# Shaping a minibinder against an ASCH domain protein

The target is an ASCH domain-containing protein from Galactobacter, possibly a single domain of it. Its site consists of largely hydrophobic strands bordered by a helix and loops.

Target sequence: MTEAELATLPVSEFAFPGPLRDQLVAAILDGSKTTTASLFEQYQVPGEELPQAARLEAVIDSEGRRVAAIETTQVLVVPLGQVPLEHAIAEGEGYTSVAEWRAGHERFWTSAELATELGHTPQLSDSTMVVLETFRVV

Starting binder, 73 residues: SEEAEELVEEIVNIFAENPIDLSGVPHEELYEILKEIYELFKKVDEDPSKITEEDIEELKEIIEELKEILANQ

In silico complex, binder last:
Amino acid sequence: MTEAELATLPVSEFAFPGPLRDQLVAAILDGSKTTTASLFEQYQVPGEELPQAARLEAVIDSEGRRVAAIETTQVLVVPLGQVPLEHAIAEGEGYTSVAEWRAGHERFWTSAELATELGHTPQLSDSTMVVLETFRVV
Amino acid sequence: SEEAEELVEEIVNIFAENPIDLSGVPHEELYEILKEIYELFKKVDEDPSKITEEDIEELKEIIEELKEILANQ
Repeated sequence: MTEAELATLPVSEFAFPGPLRDQLVAAILDGSKTTTASLFEQYQVPGEELPQAARLEAVIDSEGRRVAAIETTQVLVVPLGQVPLEHAIAEGEGYTSVAEWRAGHERFWTSAELATELGHTPQLSDSTMVVLETFRVV
Repeated sequence: SEEAEELVEEIVNIFAENPIDLSGVPHEELYEILKEIYELFKKVDEDPSKITEEDIEELKEIIEELKEILANQ
């Protein structure tokens, strides 16, 4: 994708700027990360749209630079207790079990930074609705 | 409250057997039912004692709608 085309896309932010974003962006660029997960409640905030297949977005690094375009290819909604292992592996963070994936994501979802953006700390249980996206670099 | 928790578990089991796939053409109706599920799950999680008979009926209707949606896929 050309620099001009990339500049026109909506931005996709992975984590907050810093070491975690750098790790996730590197995994997107090397092809080891093809999935991501968010809480369904995040899309209840006005102006937030549920992801849709065929959507194109620009990935930004910790410096706000647009470094890749990704296309959403699948969107699933599942309970947190039902996230499959193959999703967890494709997150590209080196997880080898759903338990590792869940511990890491619960830490992120209950972080002070996310609580500030949401206006509260999410309550998480096996029934918490999670949005799973699959994507590819285009 | 016990009835509500059982109905929530039934919905969770439906999801476990049939993940809800939103990858196709945007489905406003499906998104709206997911919003209703989210709000009821949240209400049950926060305080089951505040669940009304109307909430119970909504949970039952959601289960029927999910079964109908899945039977048509």

All structures and outcomes here are computed predictions about the interface, not measurements. Each round changes the parent sequence, the best design so far, and its swaps are kept only if it ranks higher. Residues belong to the binder unless marked as the target's.

## The helices and their connecting loop

Q: Ala16 in helix 1 touches target Gln82, and Leu34 in helix 2 touches target Phe40, Val77 and Met129. What do p.Ala16Leu and p.Leu34Met do?

A: Computed binding goes down sharply. Leu16 meets target Val78 instead, Met34 misses target Met129, and Phe15 leaves target Pro79. Either swap may disturb how the helices sit.

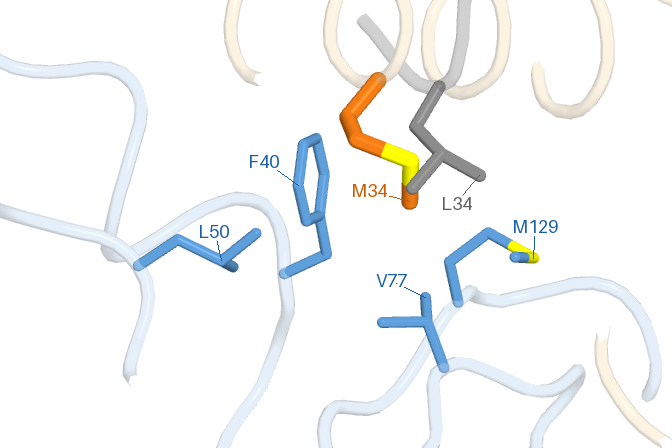
The p.Leu34Met swap, old side chain gray and new orange, with target Phe40, Val77 and Met129 in blue. The close-ups each come from a single predicted structure, whose polar contacts are dashed; a bond that most other predictions lack is treated as absent in the text.

Q: In the loop, Asp21 touches target Leu76, Ser23 hydrogen-bonds to target Val75's backbone, and Gly24 has no lasting contact. How do p.Asp21Met, p.Ser23Asn and p.Gly24Tyr fare?

A: The ranking hardly moves. Met21 and Asn23 reach target Gln74, and Asn23 preserves the hydrogen bond, which may explain the tolerance.

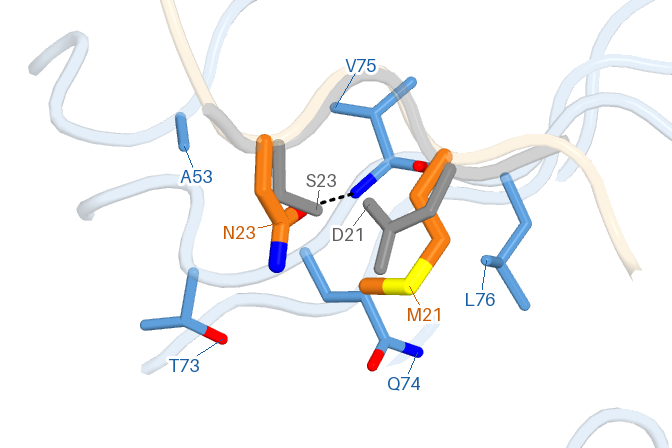
Swaps p.Ser23Asn and p.Asp21Met beside target Gln74, Val75 and Leu76.

Q: Leu22 rests on target Val75 and Val77, Ile37 on target Met129, and Tyr38 on target Phe40, Glu41 and Gln44. What follows p.Leu22Phe, p.Ile37Met and p.Tyr38Glu?

A: The design ranks lower. Phe22 loses side-chain contact with target Val75. Glu38 bonds to target Met129's backbone but leaves target Glu41 and Gln44, perhaps through repulsion between the glutamates.

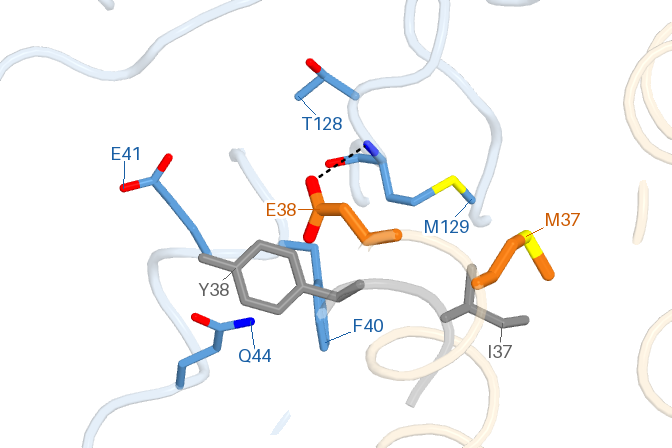
Swaps p.Tyr38Glu and p.Ile37Met near target Phe40, Glu41 and Met129.

Q: Ala16 meets target Gln82, Ile20 pairs backbones with target Val77, and Phe41 touches target Ser127. What about p.Ala16Leu, p.Ile20Lys and p.Phe41Gln?

A: The modelled interface deteriorates badly. Gln41 bonds to target Ser127's backbone, but the binder shifts and loses its backbone pairing with target Val75 and Val77, probably an important anchor.

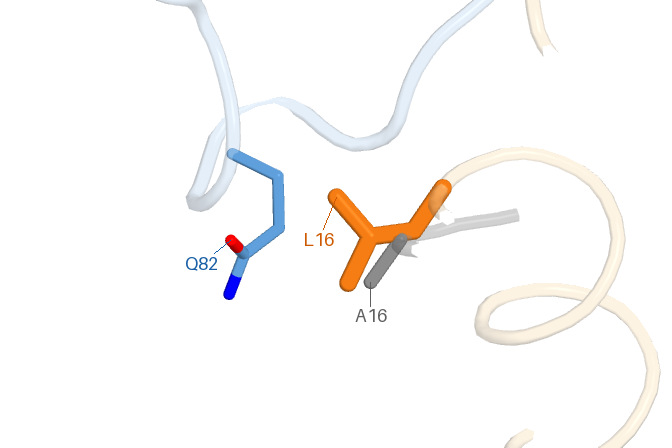
Swap p.Ala16Leu beside target Gln82.

Q: Phe41 lies against target Ser127, while Ile69 in helix 3 has no stable target contact. What comes of p.Phe41Met and p.Ile69Val?

A: This is expected to be a stronger binder and becomes the parent sequence. Met41 keeps the contact, and Phe15 gains target Met129. Flexible methionine may help the helices settle, though its effect is not isolated.

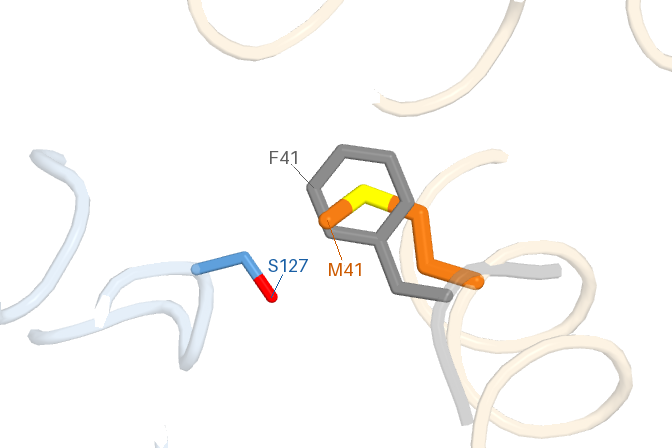
Swap p.Phe41Met beside target Ser127.

Q: Val12 touches target Pro79 and Ser127, Leu22 touches target Leu50, Val75 and Val77, and Val25 lacks a regular partner. How do p.Val12His, p.Leu22Val and p.Val25Gly compare?

A: Computed binding goes up, and all three stay. His12 hydrogen-bonds to target Gln82 and Ser127, Val22 keeps both target valines, and Gly25 grazes target Gln52. Histidine plausibly suits that polar edge better than valine.

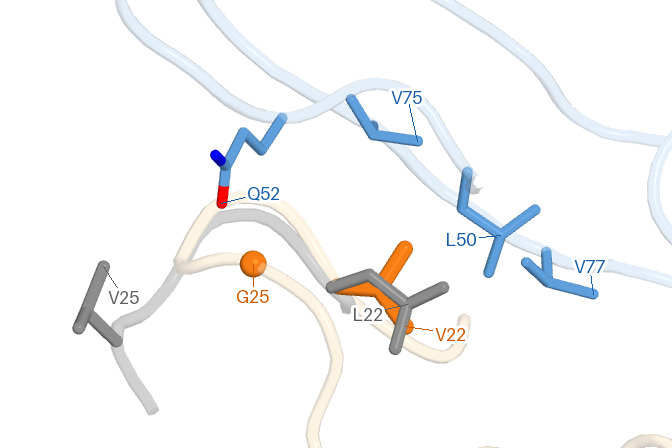
Swaps p.Leu22Val and p.Val25Gly with target Leu50, Gln52, Val75 and Val77.

## The hydrophobic patch and helix 2

Q: Val22 sits on target Val75 and Val77, Ile37 brushes target Met129, and Tyr38 meets target Phe40, Glu41 and Met129. What happens with p.Val22Glu, p.Ile37Gln and p.Tyr38Phe?

A: The calculation strongly disfavors them. Glu22 loses target Val77, Gln37 makes no lasting contact, and Phe38 retains only target Glu41. Placing a charge against hydrophobic side chains is one likely cost.

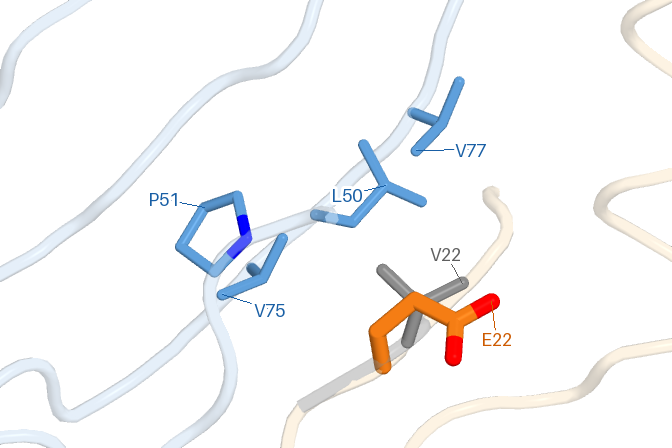
Swap p.Val22Glu near target Leu50, Val75 and Val77.

Q: Asn18 has no settled contact, while Tyr38 still meets target Phe40, Glu41 and Met129. What do p.Asn18Glu and p.Tyr38Trp bring?

A: The modelled interface improves, and both enter the parent sequence. Trp38 holds those partners and adds target Gln44. Glu18 remains unengaged, so the broader ring is the likelier cause.

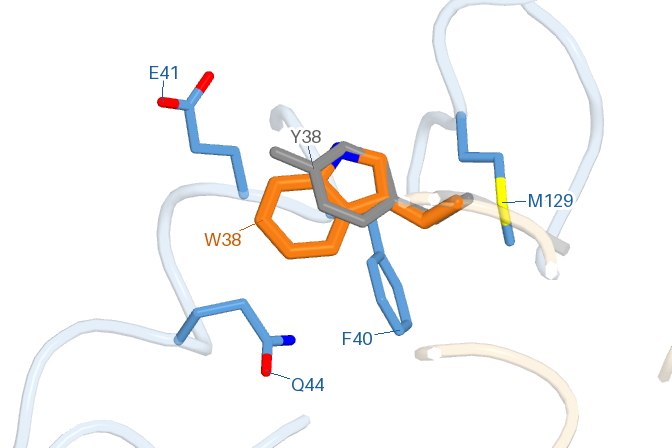
Swap p.Tyr38Trp against target Phe40, Glu41, Gln44 and Met129.

Q: Phe15 covers target Val77, Val78 and Pro79, Val22 touches target Val75 and Val77, and Gly25 skims target Gln52. What of p.Phe15Ile, p.Val22Tyr and p.Gly25His?

A: Computed binding is essentially unchanged. Ile15 and Tyr22 give up target Val77, but Leu34 regains it and Tyr22 reaches target Leu50, possibly balancing the losses.

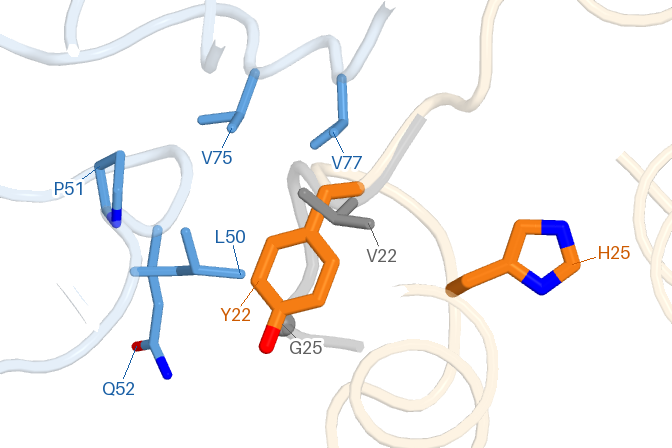
Swaps p.Val22Tyr and p.Gly25His near target Leu50, Gln52 and Val75.

Q: Ile37 lightly contacts target Met129, and Asp45 hydrogen-bonds to target Ser125. Where do p.Ile37Met and p.Asp45Glu lead?

A: A weaker binder is expected, although Met37 settles on target Met129 and Glu45 adds a bond to target Ser127. Lost backbone bonds from His12 and Ala16 to target Gln82 are no clear explanation, since the previous round loses them too.

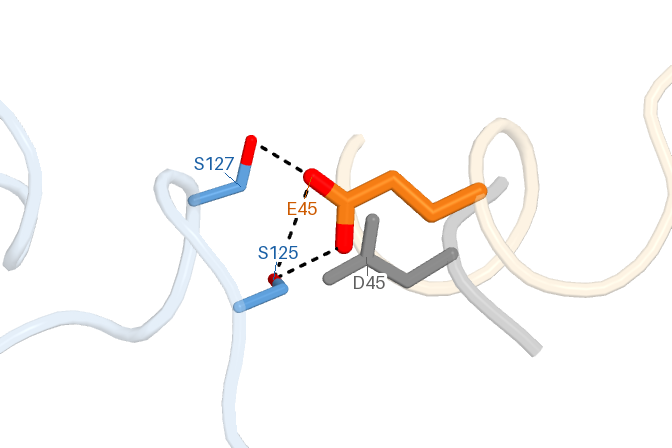
Swap p.Asp45Glu with target Ser125 and Ser127.

## The strand edge and its flanks

Q: Phe15 lies over target Val77, Val78 and Pro79, and Ser23 bonds to the backbones of target Ala53 and Val75. How do p.Phe15Trp and p.Ser23Ala perform?

A: The design ranks far lower. Trp15 gains a bond to target Val77's backbone, but Ala23 makes neither of serine's bonds. The missing hydroxyl or the bulkier ring could be responsible.

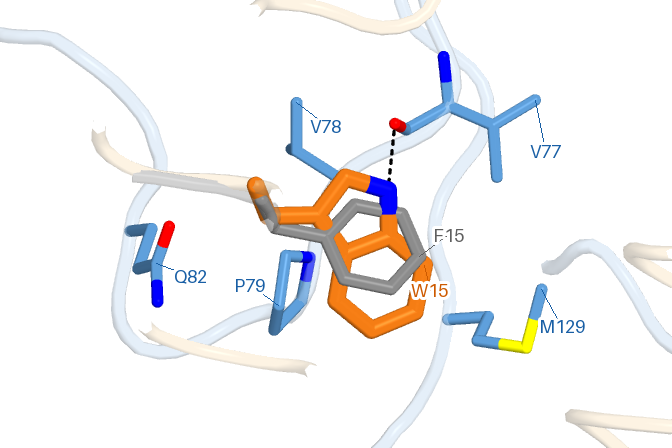
Swap p.Phe15Trp by target Val77, Val78, Pro79 and Met129.

Q: Val22 contacts target Val75 and Val77, Lys35 contacts target Phe40, and Ile63 has no consistent target partner. What results from p.Val22Ile, p.Lys35Tyr and p.Ile63Val?

A: The calculation favors this set, which is carried forward. Ile22 adds target Leu50, and Tyr35 lies against target Gln44. Isoleucine's extra carbon may fill the hydrophobic patch more fully.

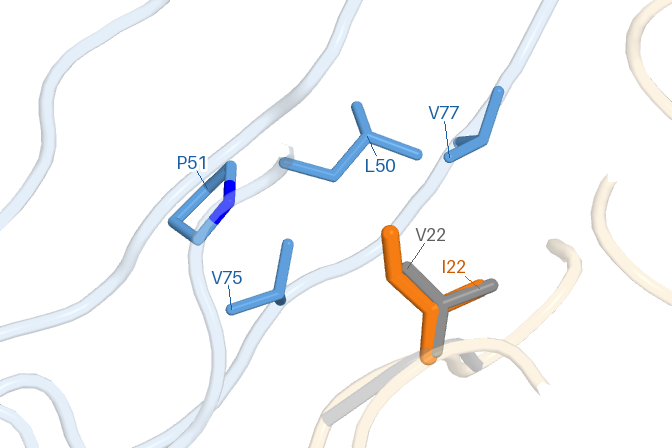
Swap p.Val22Ile among target Leu50, Val75 and Val77.

Q: Ala16 just reaches target Gln82, and Ser23 bonds to target Ala53 and Val75. What is the effect of p.Ala16Leu with p.Ser23Asn?

A: Computed binding falls steeply. Leu16 engages target Gln82, but Asn23 loses both bonds. Asparagine is tolerated in round two, whereas every design with Leu16 fares badly, so suspicion falls on leucine's bulk.

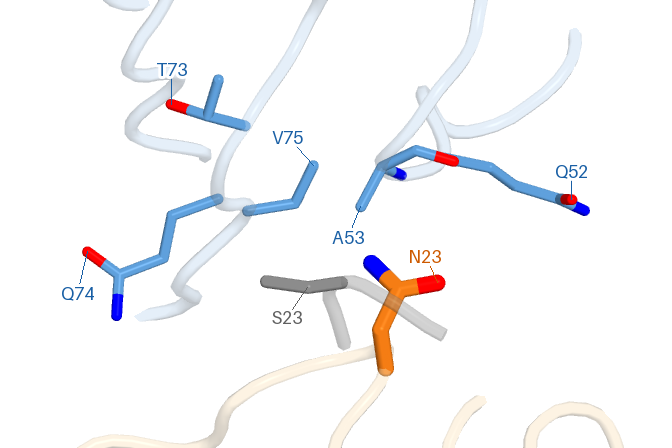
Swap p.Ser23Asn beside target Ala53, Gln74 and Val75.

Q: Val8 grazes target Ser127, Ser23 bonds as before, and Tyr31 touches target Phe40 and Leu50 while bonding to target Gln44. What about p.Val8Ile, p.Ser23Asp and p.Tyr31Trp?

A: This is expected to be a much weaker binder. Trp31 adds target Pro51 and Val131 but loses tyrosine's bond. Asp23 loses the bond to target Val75, perhaps because a carboxylate cannot donate one.

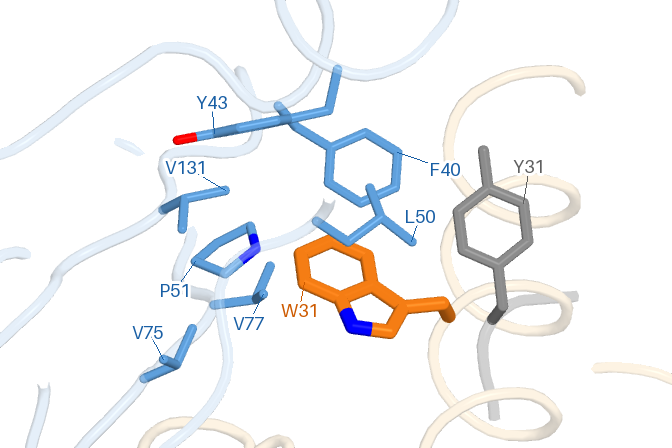
Swap p.Tyr31Trp among target Phe40, Leu50, Pro51 and Val131.

Q: His12 touches target Pro79 and Asp126 and bonds to target Ser127, while Met41 rests on target Ser127 and Met129. What follows p.His12Gly and p.Met41Leu?

A: The modelled interface deteriorates greatly. Leu41 keeps methionine's partners, but Gly12 offers only a backbone bond to target Gln82. Removing histidine's contacts and putting glycine in a helix probably explain most of the drop.

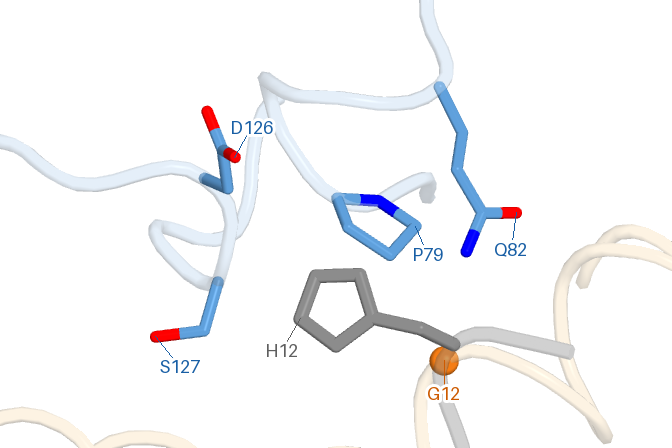
Swap p.His12Gly near target Pro79, Gln82, Asp126 and Ser127.

Q: Val8 skims target Ser127, Ile22 touches target Leu50, Val75 and Val77, and Leu34 spans target Phe40 and Val77. How do p.Val8Thr, p.Ile22Leu and p.Leu34Ala fare?

A: Together they rank lower. Thr8 and Leu22 keep the same partners, but Ala34 falls short of target Val77, suggesting a gap in the packing.

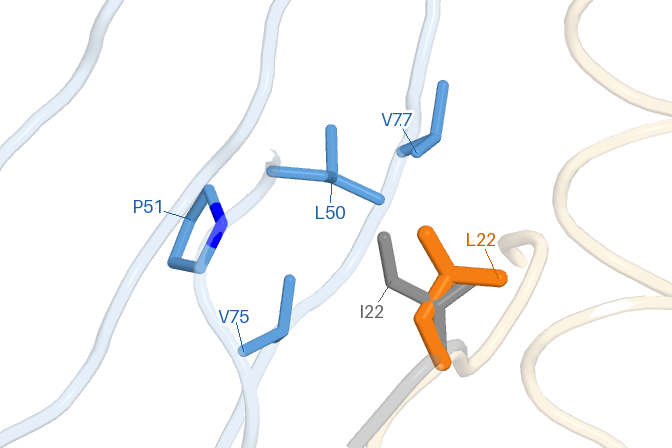
Swap p.Ile22Leu with target Leu50, Val75 and Val77.

## The whole interface

The best design comes from round twelve and ranks far above the start, with a confidently predicted interface. Relative to the start, it carries p.Val12His, p.Asn18Glu, p.Leu22Ile, p.Val25Gly, p.Lys35Tyr, p.Tyr38Trp, p.Phe41Met, p.Ile63Val and p.Ile69Val.

Final sequence: SEEAEELVEEIHNIFAEEPIDISGGPHEELYEILYEIWELMKKVDEDPSKITEEDIEELKEIVEELKEVLANQ

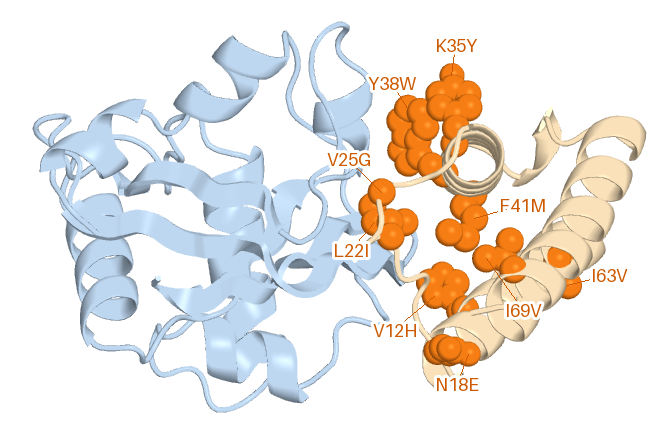
The final complex, target pale blue and binder pale orange, with side chains that differ from the start as orange spheres.

The predictions favor a loop whose backbone pairs with target Val75 and Val77, with a branched hydrophobic residue such as Ile22 and a hydrogen-bond donor such as Ser23. In helix 1, they favor polar His12 near target Ser127, Phe15 over target Pro79, and small Ala16. In helix 2, they favor Tyr31, Leu34 and broad Trp38 around target Phe40, with flexible Met41 by target Ser127 and Met129.

Because the swaps come in groups, individual preferences remain inferences. The calculations argue against leucine at binder position 16, acidic residues at 22, 23 or 38, very small residues at 12 or 34, and changes that unpair the loop from the target's strand.